Designing a minibinder against a helix-turn-helix transcriptional regulator

Target, a helix-turn-helix transcriptional regulator or one domain of it: MHDEQRTEQVFVAGTDNVINVPVESTPPHCNWHRADILCAIRKAGSSLSALSREAGLSSSSLSNVFYRPWPRAERIIAEFLDKDPAEIWPERYR

Starting binder, 75 residues: HERRVQRALRRAFRALDRAQGRVGAPVPARRFRRFKRAFRRFVRAIKKSPRAERKYAGHYDHLADNFEDLARRVQ

Modelled complex:
């Protein structure tokens, strides 16, 4: 199991504001990297093409989510990962 | 013919980007109409060949789904 405890060093003006933030403790303010999303799907036992077909879409469809906002595709992926879409694409849901 | 499809696709997504805004936000009717026109031109372009329909099926799915979403949010 690839357990990536994703933390970000968030530099904030002031001495008490340079912190490592676990993803779970604060919502990320930037979208997940596509590699992390694909890795998470694979580690959970599926693939974008499988999720596409299960949703009744062509097998290449869900990959378009990486290039343009697509709320349905975002929900499909997020629900598979047991997350809200805003946890994965916070920039699109602000 | 391939260049024409790619141009129509780029124009459809550009129009979508301009109309879509933030998730859930209202969509101006003028921008939705521009997207609708560009989407229809893209559909006509890919319907010229079964190869084009297969090659661009994923892009079609994306645009069609967003067409329905935007239509619900016009004004």
């Amino acid at each position: 199991m690839h357990d990536e405890q994703r933390t970000e060093q968030v530099f904030v003006a002031g001495t008490d504001n340079v912190i490592n933030v676990p993803v779970e403790s604060t919502p990320p303010h930037c979208n997940w990297h596509r590699a992390d999303i694909l890795c998470a799907i694979r580690k959970a036992g599926s693939s974008l093409s499988a999720l596409s077909r299960e949703a009744g879409l062509s097998s290449s469809s869900l990959s378009n989510v990486f290039y343009r906002p697509w709320p349905r595709a975002e929900r499909i992926i997020a629900e598979f990962l047991d997350k809200d879409p805003a946890e994965i694409w916070p920039e699109r849901y602000r | 013919h391939e260049r024409r499809v790619q141009r129509a696709l780029r124009r459809a997504f550009r129009a979508l980007d301009r109309a879509q805004g933030r998730v859930g936000a209202p969509v101006p009717a003028r921008r939705f109409r521009r997207f609708k026109r560009a989407f229809r031109r893209f559909v006509r372009a890919i319907k010229k060949s079964p190869r084009a329909e297969r090659k661009y099926a994923g892009h079609y799915d994306h645009l069609a789904d967003n067409f329905e979403d935007l239509a619900r949010r016009v004004q």

The site comprises target S60, S61, N64, P71, R72, E74, E91, R92 and Y93 in helices, and L57, S58, R68, P69, W70 and R94 in loops. Every structure and outcome here is computed, and none comes from an experiment. Each step mutates the running best and is compared with it. At first this is the starting binder, which has no reliably modelled position on the target.

Step 1. What happens when the binder takes Q20A in a loop and D65S in helix 3? Result: Computed binding goes down. Both side chains shrink and a negative charge is removed, but neither design docks reliably, so no contact explains the drop. The start remains the running best.

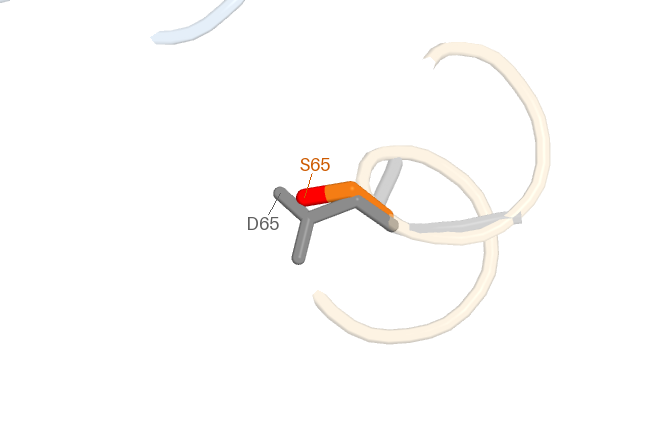
Binder D65S, with the old binder laid onto the new pose and no target residue near enough to draw; close-ups show old side chains in gray, new ones in orange and target residues in blue. Each close-up shows one of several predicted models, with close polar atoms joined by dashes; the description keeps to bonds found in a majority of the models.

Step 2. How do G58H and D65M, both in binder helix 3, fare? Result: The variant ranks lower and is set aside. A ring replaces glycine and a nonpolar chain replaces an acid. With the placement still uncertain, the cause is unknown.

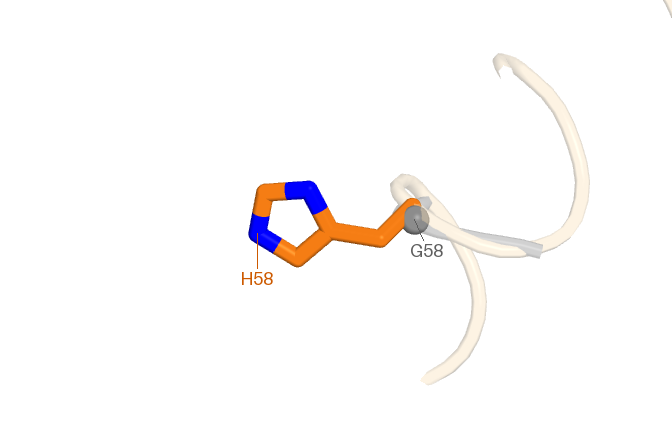
Binder G58H, with the old binder laid onto the new pose and no target residue near enough to draw.

Step 3. What do the neighboring helix 3 mutations A57T and G58A do? Result: Predicted affinity is about unchanged. Alanine generally suits a helix better than glycine, and threonine less well than alanine, but no dependable interface appears. Neither is kept.

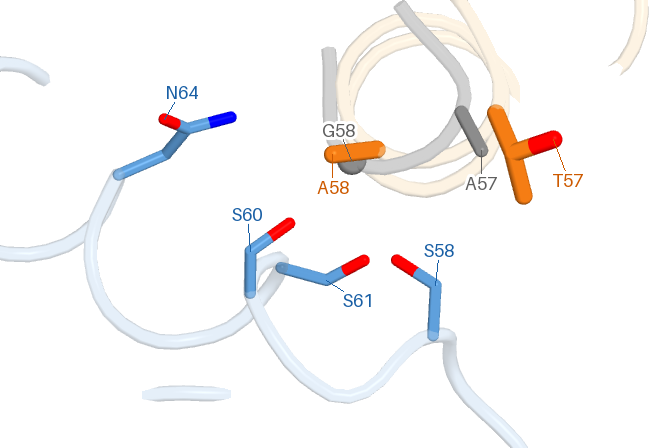
Binder G58A and A57T with target S58, S60, S61 and N64.

Step 4. What follows from replacing two helix 3 histidines through H59D and H62R? Result: The pair is computed to be unfavorable. Two mostly neutral rings become charged side chains, and there is still no trustworthy pose to interpret. The start stays.

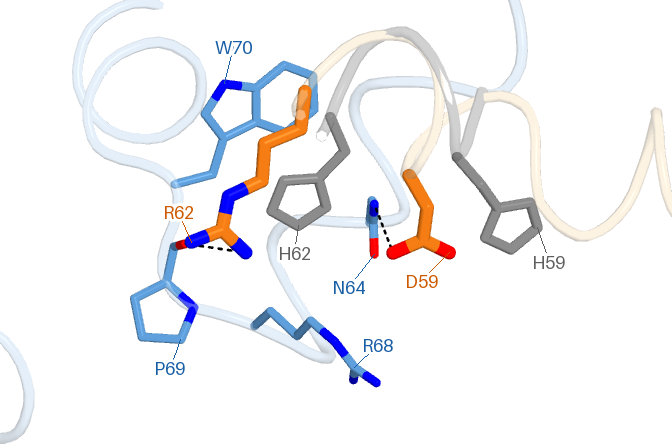
Binder H62R and H59D with target N64, R68, P69 and W70.

Step 5. How does the binder respond to D17L in helix 1, with Q20E and V23G in the loop? Result: Predicted affinity falls, and the variant is discarded. An acid moves from position 17 to 20 and glycine adds flexibility, but the docking is too uncertain to show which change matters.

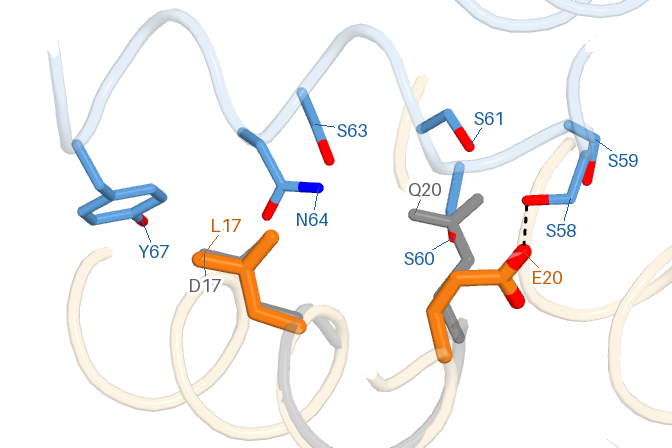
Binder Q20E and D17L with target S58 to S61, S63, N64 and Y67, the old binder laid onto the new pose.

Step 6. What is the effect of F13L in helix 1 with Q20P in the loop? Result: The variant ranks about level with the start, which is retained. Leucine keeps position 13 hydrophobic and proline restricts the loop backbone, yet the binder finds no definite placement.

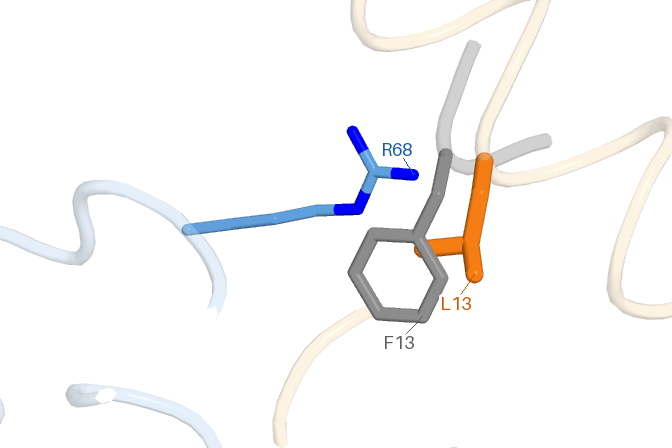
Binder F13L with target R68.

Step 7. What about F13Y and D17N, a turn apart in helix 1? Result: Computed binding hardly moves. These conservative changes add a hydroxyl and remove a charge, and the pose remains unresolved. Neither goes forward.

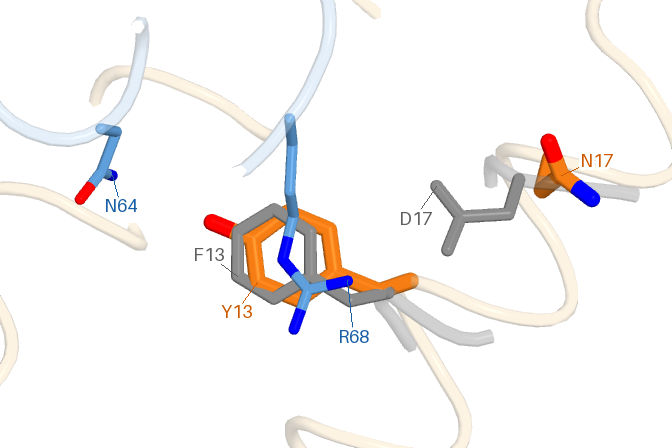
Binder F13Y and D17N with target N64 and R68.

Step 8. What comes of Q20W in the loop and H62M in helix 3? Result: Predicted affinity rises sharply, and this becomes the running best. A well-defined pose appears, with binder W20 against target P69 and P71, and binder M62 against target N64, R68 and W70. Aromatic rings pack well on prolines, and flexible methionine can mold itself between a tryptophan and the aliphatic part of an arginine. The two probably supply nonpolar anchors, though their shares cannot be separated.

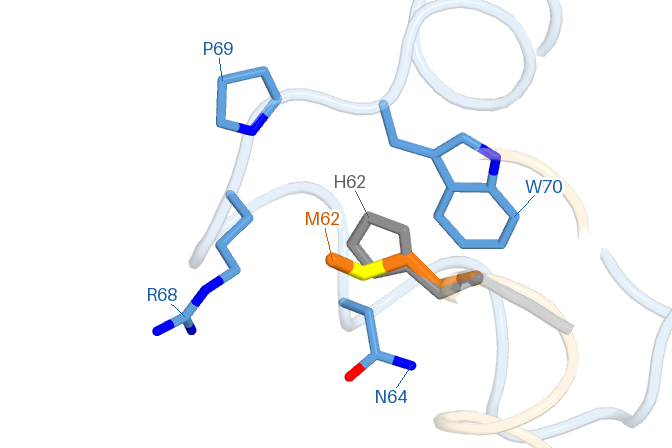
Binder H62M with target N64, R68, P69 and W70.

Step 9. How do A57N and M62K in helix 3 compare with the running best? Result: Computed binding goes down steeply, and both are dropped. Binder A57 only grazes target S58 and S61, while M62 nestles against target N64, R68 and W70; the variant has no reliable pose. Lysine may put an unwelcome positive charge beside target R68, as arginine may in step 4, but each comes with a second mutation.

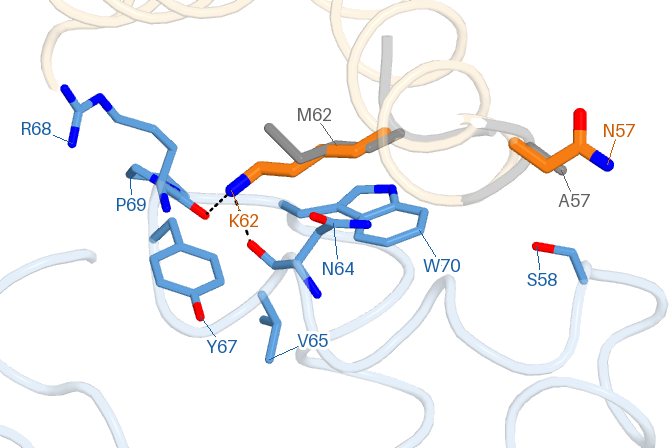
Binder M62K and A57N with target S58, N64, R68, P69 and W70 among the residues drawn.

Step 10. What happens with F13L in helix 1 and G21S in the loop? Result: The pair is predicted to boost binding greatly and joins the running best. Binder L13 rests on target R68 as F13 does, and position 21 has no lasting contact either way. The gains lie elsewhere: binder L16 meets target R68, binder R22 meets target Y93, and binder V23 meets target P71. The smaller leucine may let helix 1 settle, or serine may steady the loop. F13L brings no gain alongside Q20P in step 6, so any benefit probably depends on context.

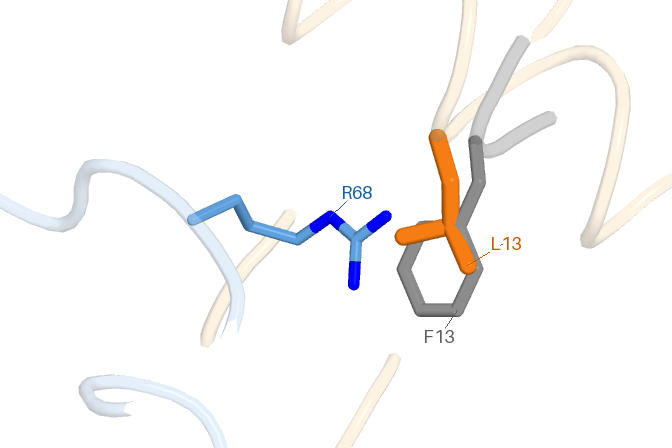
Binder F13L with target R68.

Step 11. What do H59Y and R72K in helix 3 do? Result: Predicted affinity stays about the same, and neither is kept. Binder Y59 leans on target N64, which H59 only brushes, while binder position 72 stays out of steady contact. Extra packing need not improve a design.

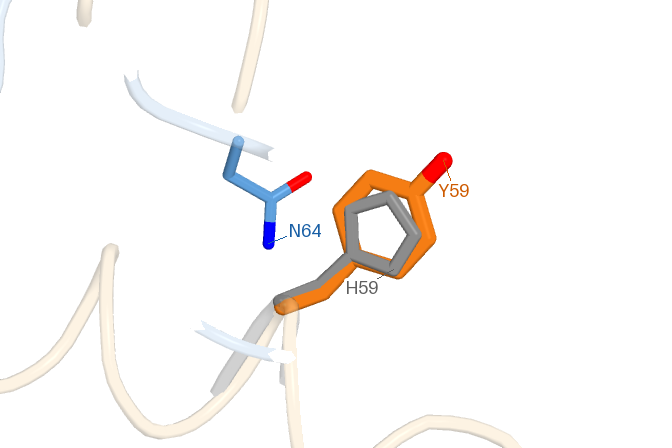
Binder H59Y with target N64.

Step 12. How do V5I in helix 1 and D69S in helix 3 fare? Result: The ranking is essentially unchanged, and the running best stands. Binder position 5 has no regular target partner in either design. Binder D69 lies against target P71 and the shorter serine scarcely reaches it, suggesting that this contact contributes little.

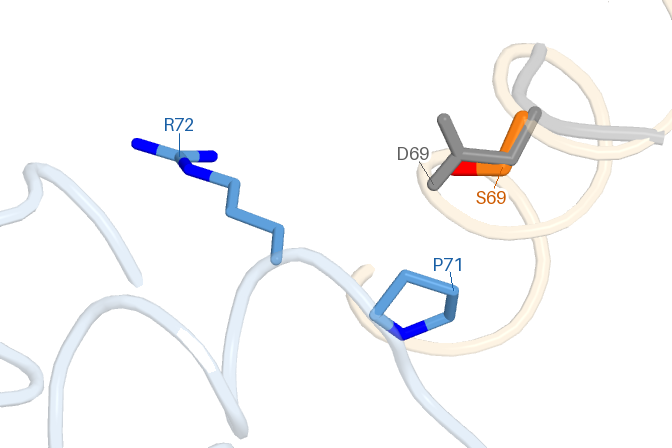
Binder D69S with target P71 and R72.

Step 13. What follows from W20P in the loop, K47R in helix 2 and N66T in helix 3? Result: The set is computed to be strongly unfavorable and is rejected. Binder P20 loses the tryptophan's packing on target P69 and P71, and T66 loses the asparagine's hydrogen bond to the target P69 backbone. Binder position 47 has no steady contact either way. Binder R22 also leaves target Y93, and binder V23 loses its packing and backbone hydrogen bond with target R92. New hydrogen bonds from binder G58 and D61 to target S58 apparently cannot make up for this release of the loop.

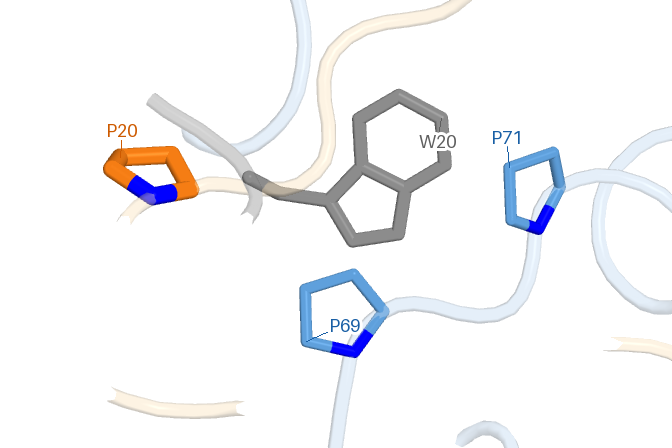
Binder W20P with target P69 and P71.

Step 14. What is the effect of R22K in the loop with G58A and D69A in helix 3? Result: Computed binding goes up, and all three enter the running best. Binder R22 packs against target Y93 and R94; K22 keeps the R94 packing and hydrogen-bonds to the backbones of target E91 and R94. Binder A58 retains the glycine's backbone hydrogen bond to target N64 and adds a methyl against target S61. Binder A69 largely withdraws from target P71, and binder D61 leaves target W70. The lysine's bonds and a firmer helix 3 are plausible contributors, but neither is tested alone.

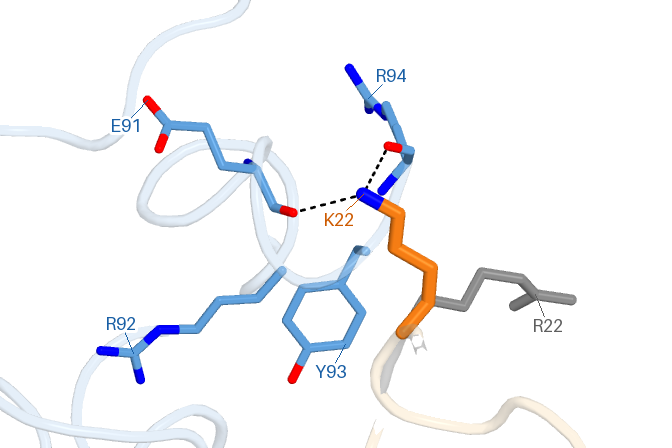
Binder R22K with target E91, R92, Y93 and R94.

Step 15. How does the binder respond to L13M in helix 1, V23P in the loop and A69L in helix 3? Result: It ranks far lower, and the running best is retained. No dependable pose remains. Binder V23 ordinarily sits among target P69, P71, R92 and Y93, with a backbone-to-backbone hydrogen bond to R92. Proline lacks an amide hydrogen and constrains the chain, so it may disrupt that pairing. The changes at binder L13, on target R68, and A69, near target P71, could also contribute.

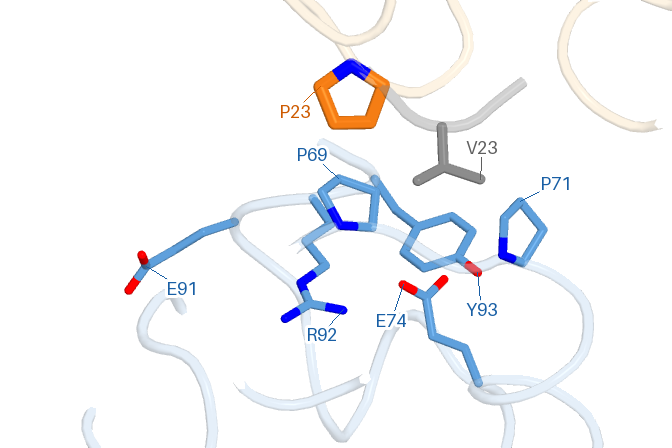
Binder V23P with target P69, P71, E74 and E91 to Y93, the variant laid onto the earlier pose.

Step 16. What comes of L13E in helix 1 with D61V and M62Y in helix 3? Result: Predicted affinity falls a long way, and none is kept. Binder E13 adds a salt bridge to its packing on target R68, and Y62 touches the same residues as M62. However, binder V61 trades the aspartate's hydrogen bonds to target S61 and the S58 backbone, and its packing on L57 and S61, for contact with target W70. Binder W20 slips off target P71, and binder A58 loses its bond to target N64. Missing polar bonds and a rigid ring at 62 may unseat the binder.

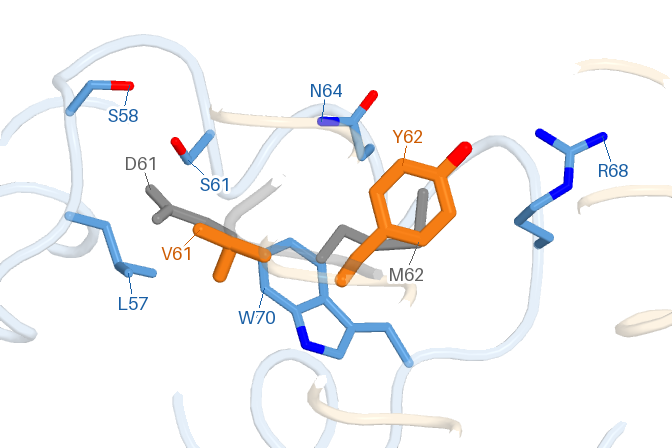
Binder M62Y and D61V with target L57, S58, S61, N64, R68 and W70.

Step 17. What about K22Q in the loop with A58M and D65Y in helix 3? Result: These are predicted to diminish binding severely and are discarded. The pose becomes uncertain. Binder D65 normally packs on target W70 and R72, hydrogen-bonding to the first and forming a salt bridge with the second, which tyrosine cannot reproduce. Methionine at binder 58 may crowd target S61, and glutamine at 22 lacks the charge that lysine offers to the target's backbone oxygens.

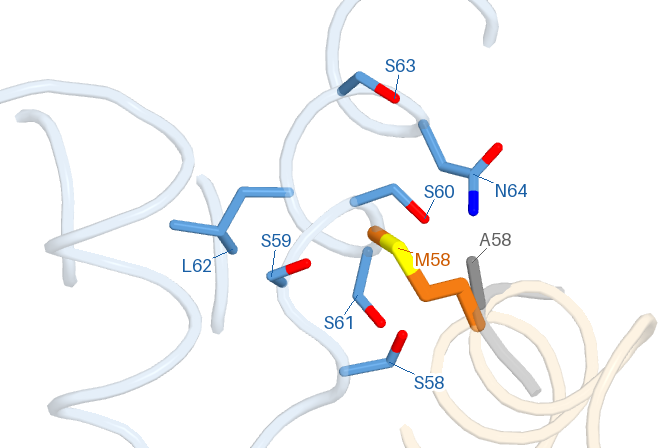
Binder A58M with target S58 to N64, the variant laid onto the earlier pose.

Step 18. How do L13Y and L16R in helix 1 fare with K22D in the loop? Result: Computed binding goes down heavily, so the running best stands. Both binder leucines normally lie against target R68, but this variant cannot be placed reliably. Binder R16 may repel that arginine, and D22 cannot donate the lysine's hydrogen bonds to target E91 and R94. The role of Y13 is unresolved.

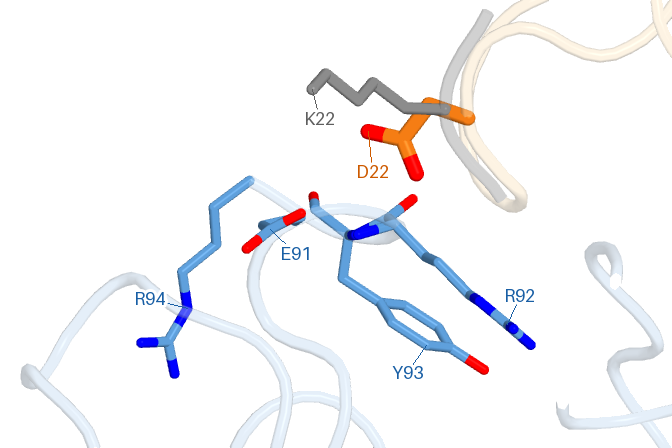
Binder K22D with target E91 to R94, the variant laid onto the earlier pose.

Step 19. What do D17E in helix 1 and A57S in helix 3 do? Result: The variant ranks lower and is not kept. Binder D17 forms a salt bridge with target R68, whereas the longer E17 only skims target Y67 and R68. Binder S57 gains a hydrogen bond to target S58, where alanine makes only glancing contact. The lost bridge probably outweighs it, suggesting that reach matters as well as charge.

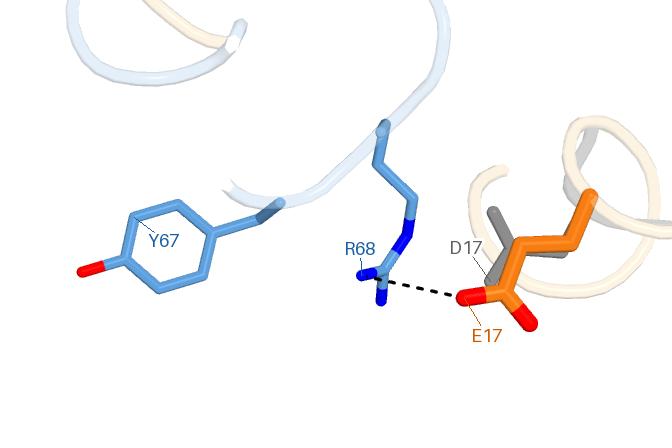
Binder D17E with target Y67 and R68.

The overall best is the design from step 14. It carries F13L, Q20W, G21S, R22K, G58A, H62M and D69A, has a confidently predicted interface and ranks far higher than the start.

Final binder: HERRVQRALRRALRALDRAWSKVGAPVPARRFRRFKRAFRRFVRAIKKSPRAERKYAAHYDMLADNFEALARRVQ

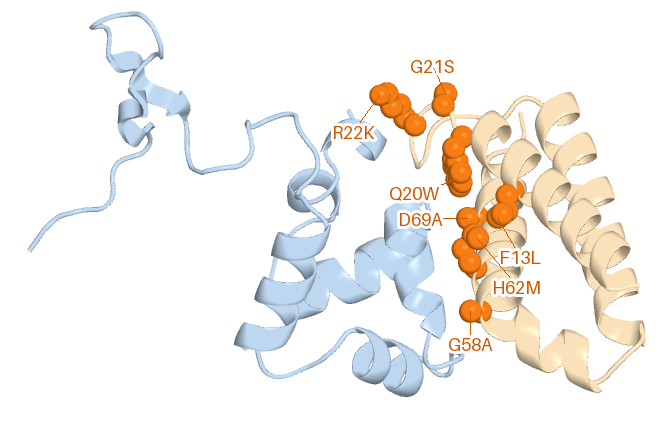
The whole final complex, with the target in pale blue, the binder in pale orange and side chains that differ from the start as orange spheres.

What does this target want from a binder? The predictions favor nonpolar packing around target R68 to P71, bordered by well-placed polar groups. That means an aromatic W20 on target P69 and P71, a flexible hydrophobic M62 against target N64, R68 and W70, and leucines at binder 13 and 16 along target R68. In the binder loop, V23 fits among the target prolines, R92 and Y93 and pairs backbones with R92, while K22 donates hydrogen bonds to the target E91 and R94 backbones.

The favored polar residues are short: binder D17 for target R68, D61 for target S58 and S61, D65 for target W70 and R72, and N66 for the target P69 backbone. A small alanine suits binder 58, beside target S61 and N64.

The predictions argue against positive charge at binder 16 or 62, bulk at 58, proline in place of W20 or V23, an acid at 22, and replacing or lengthening the interface aspartates. Because every step combines mutations, these preferences are inferences from the modelled contacts and outcomes together.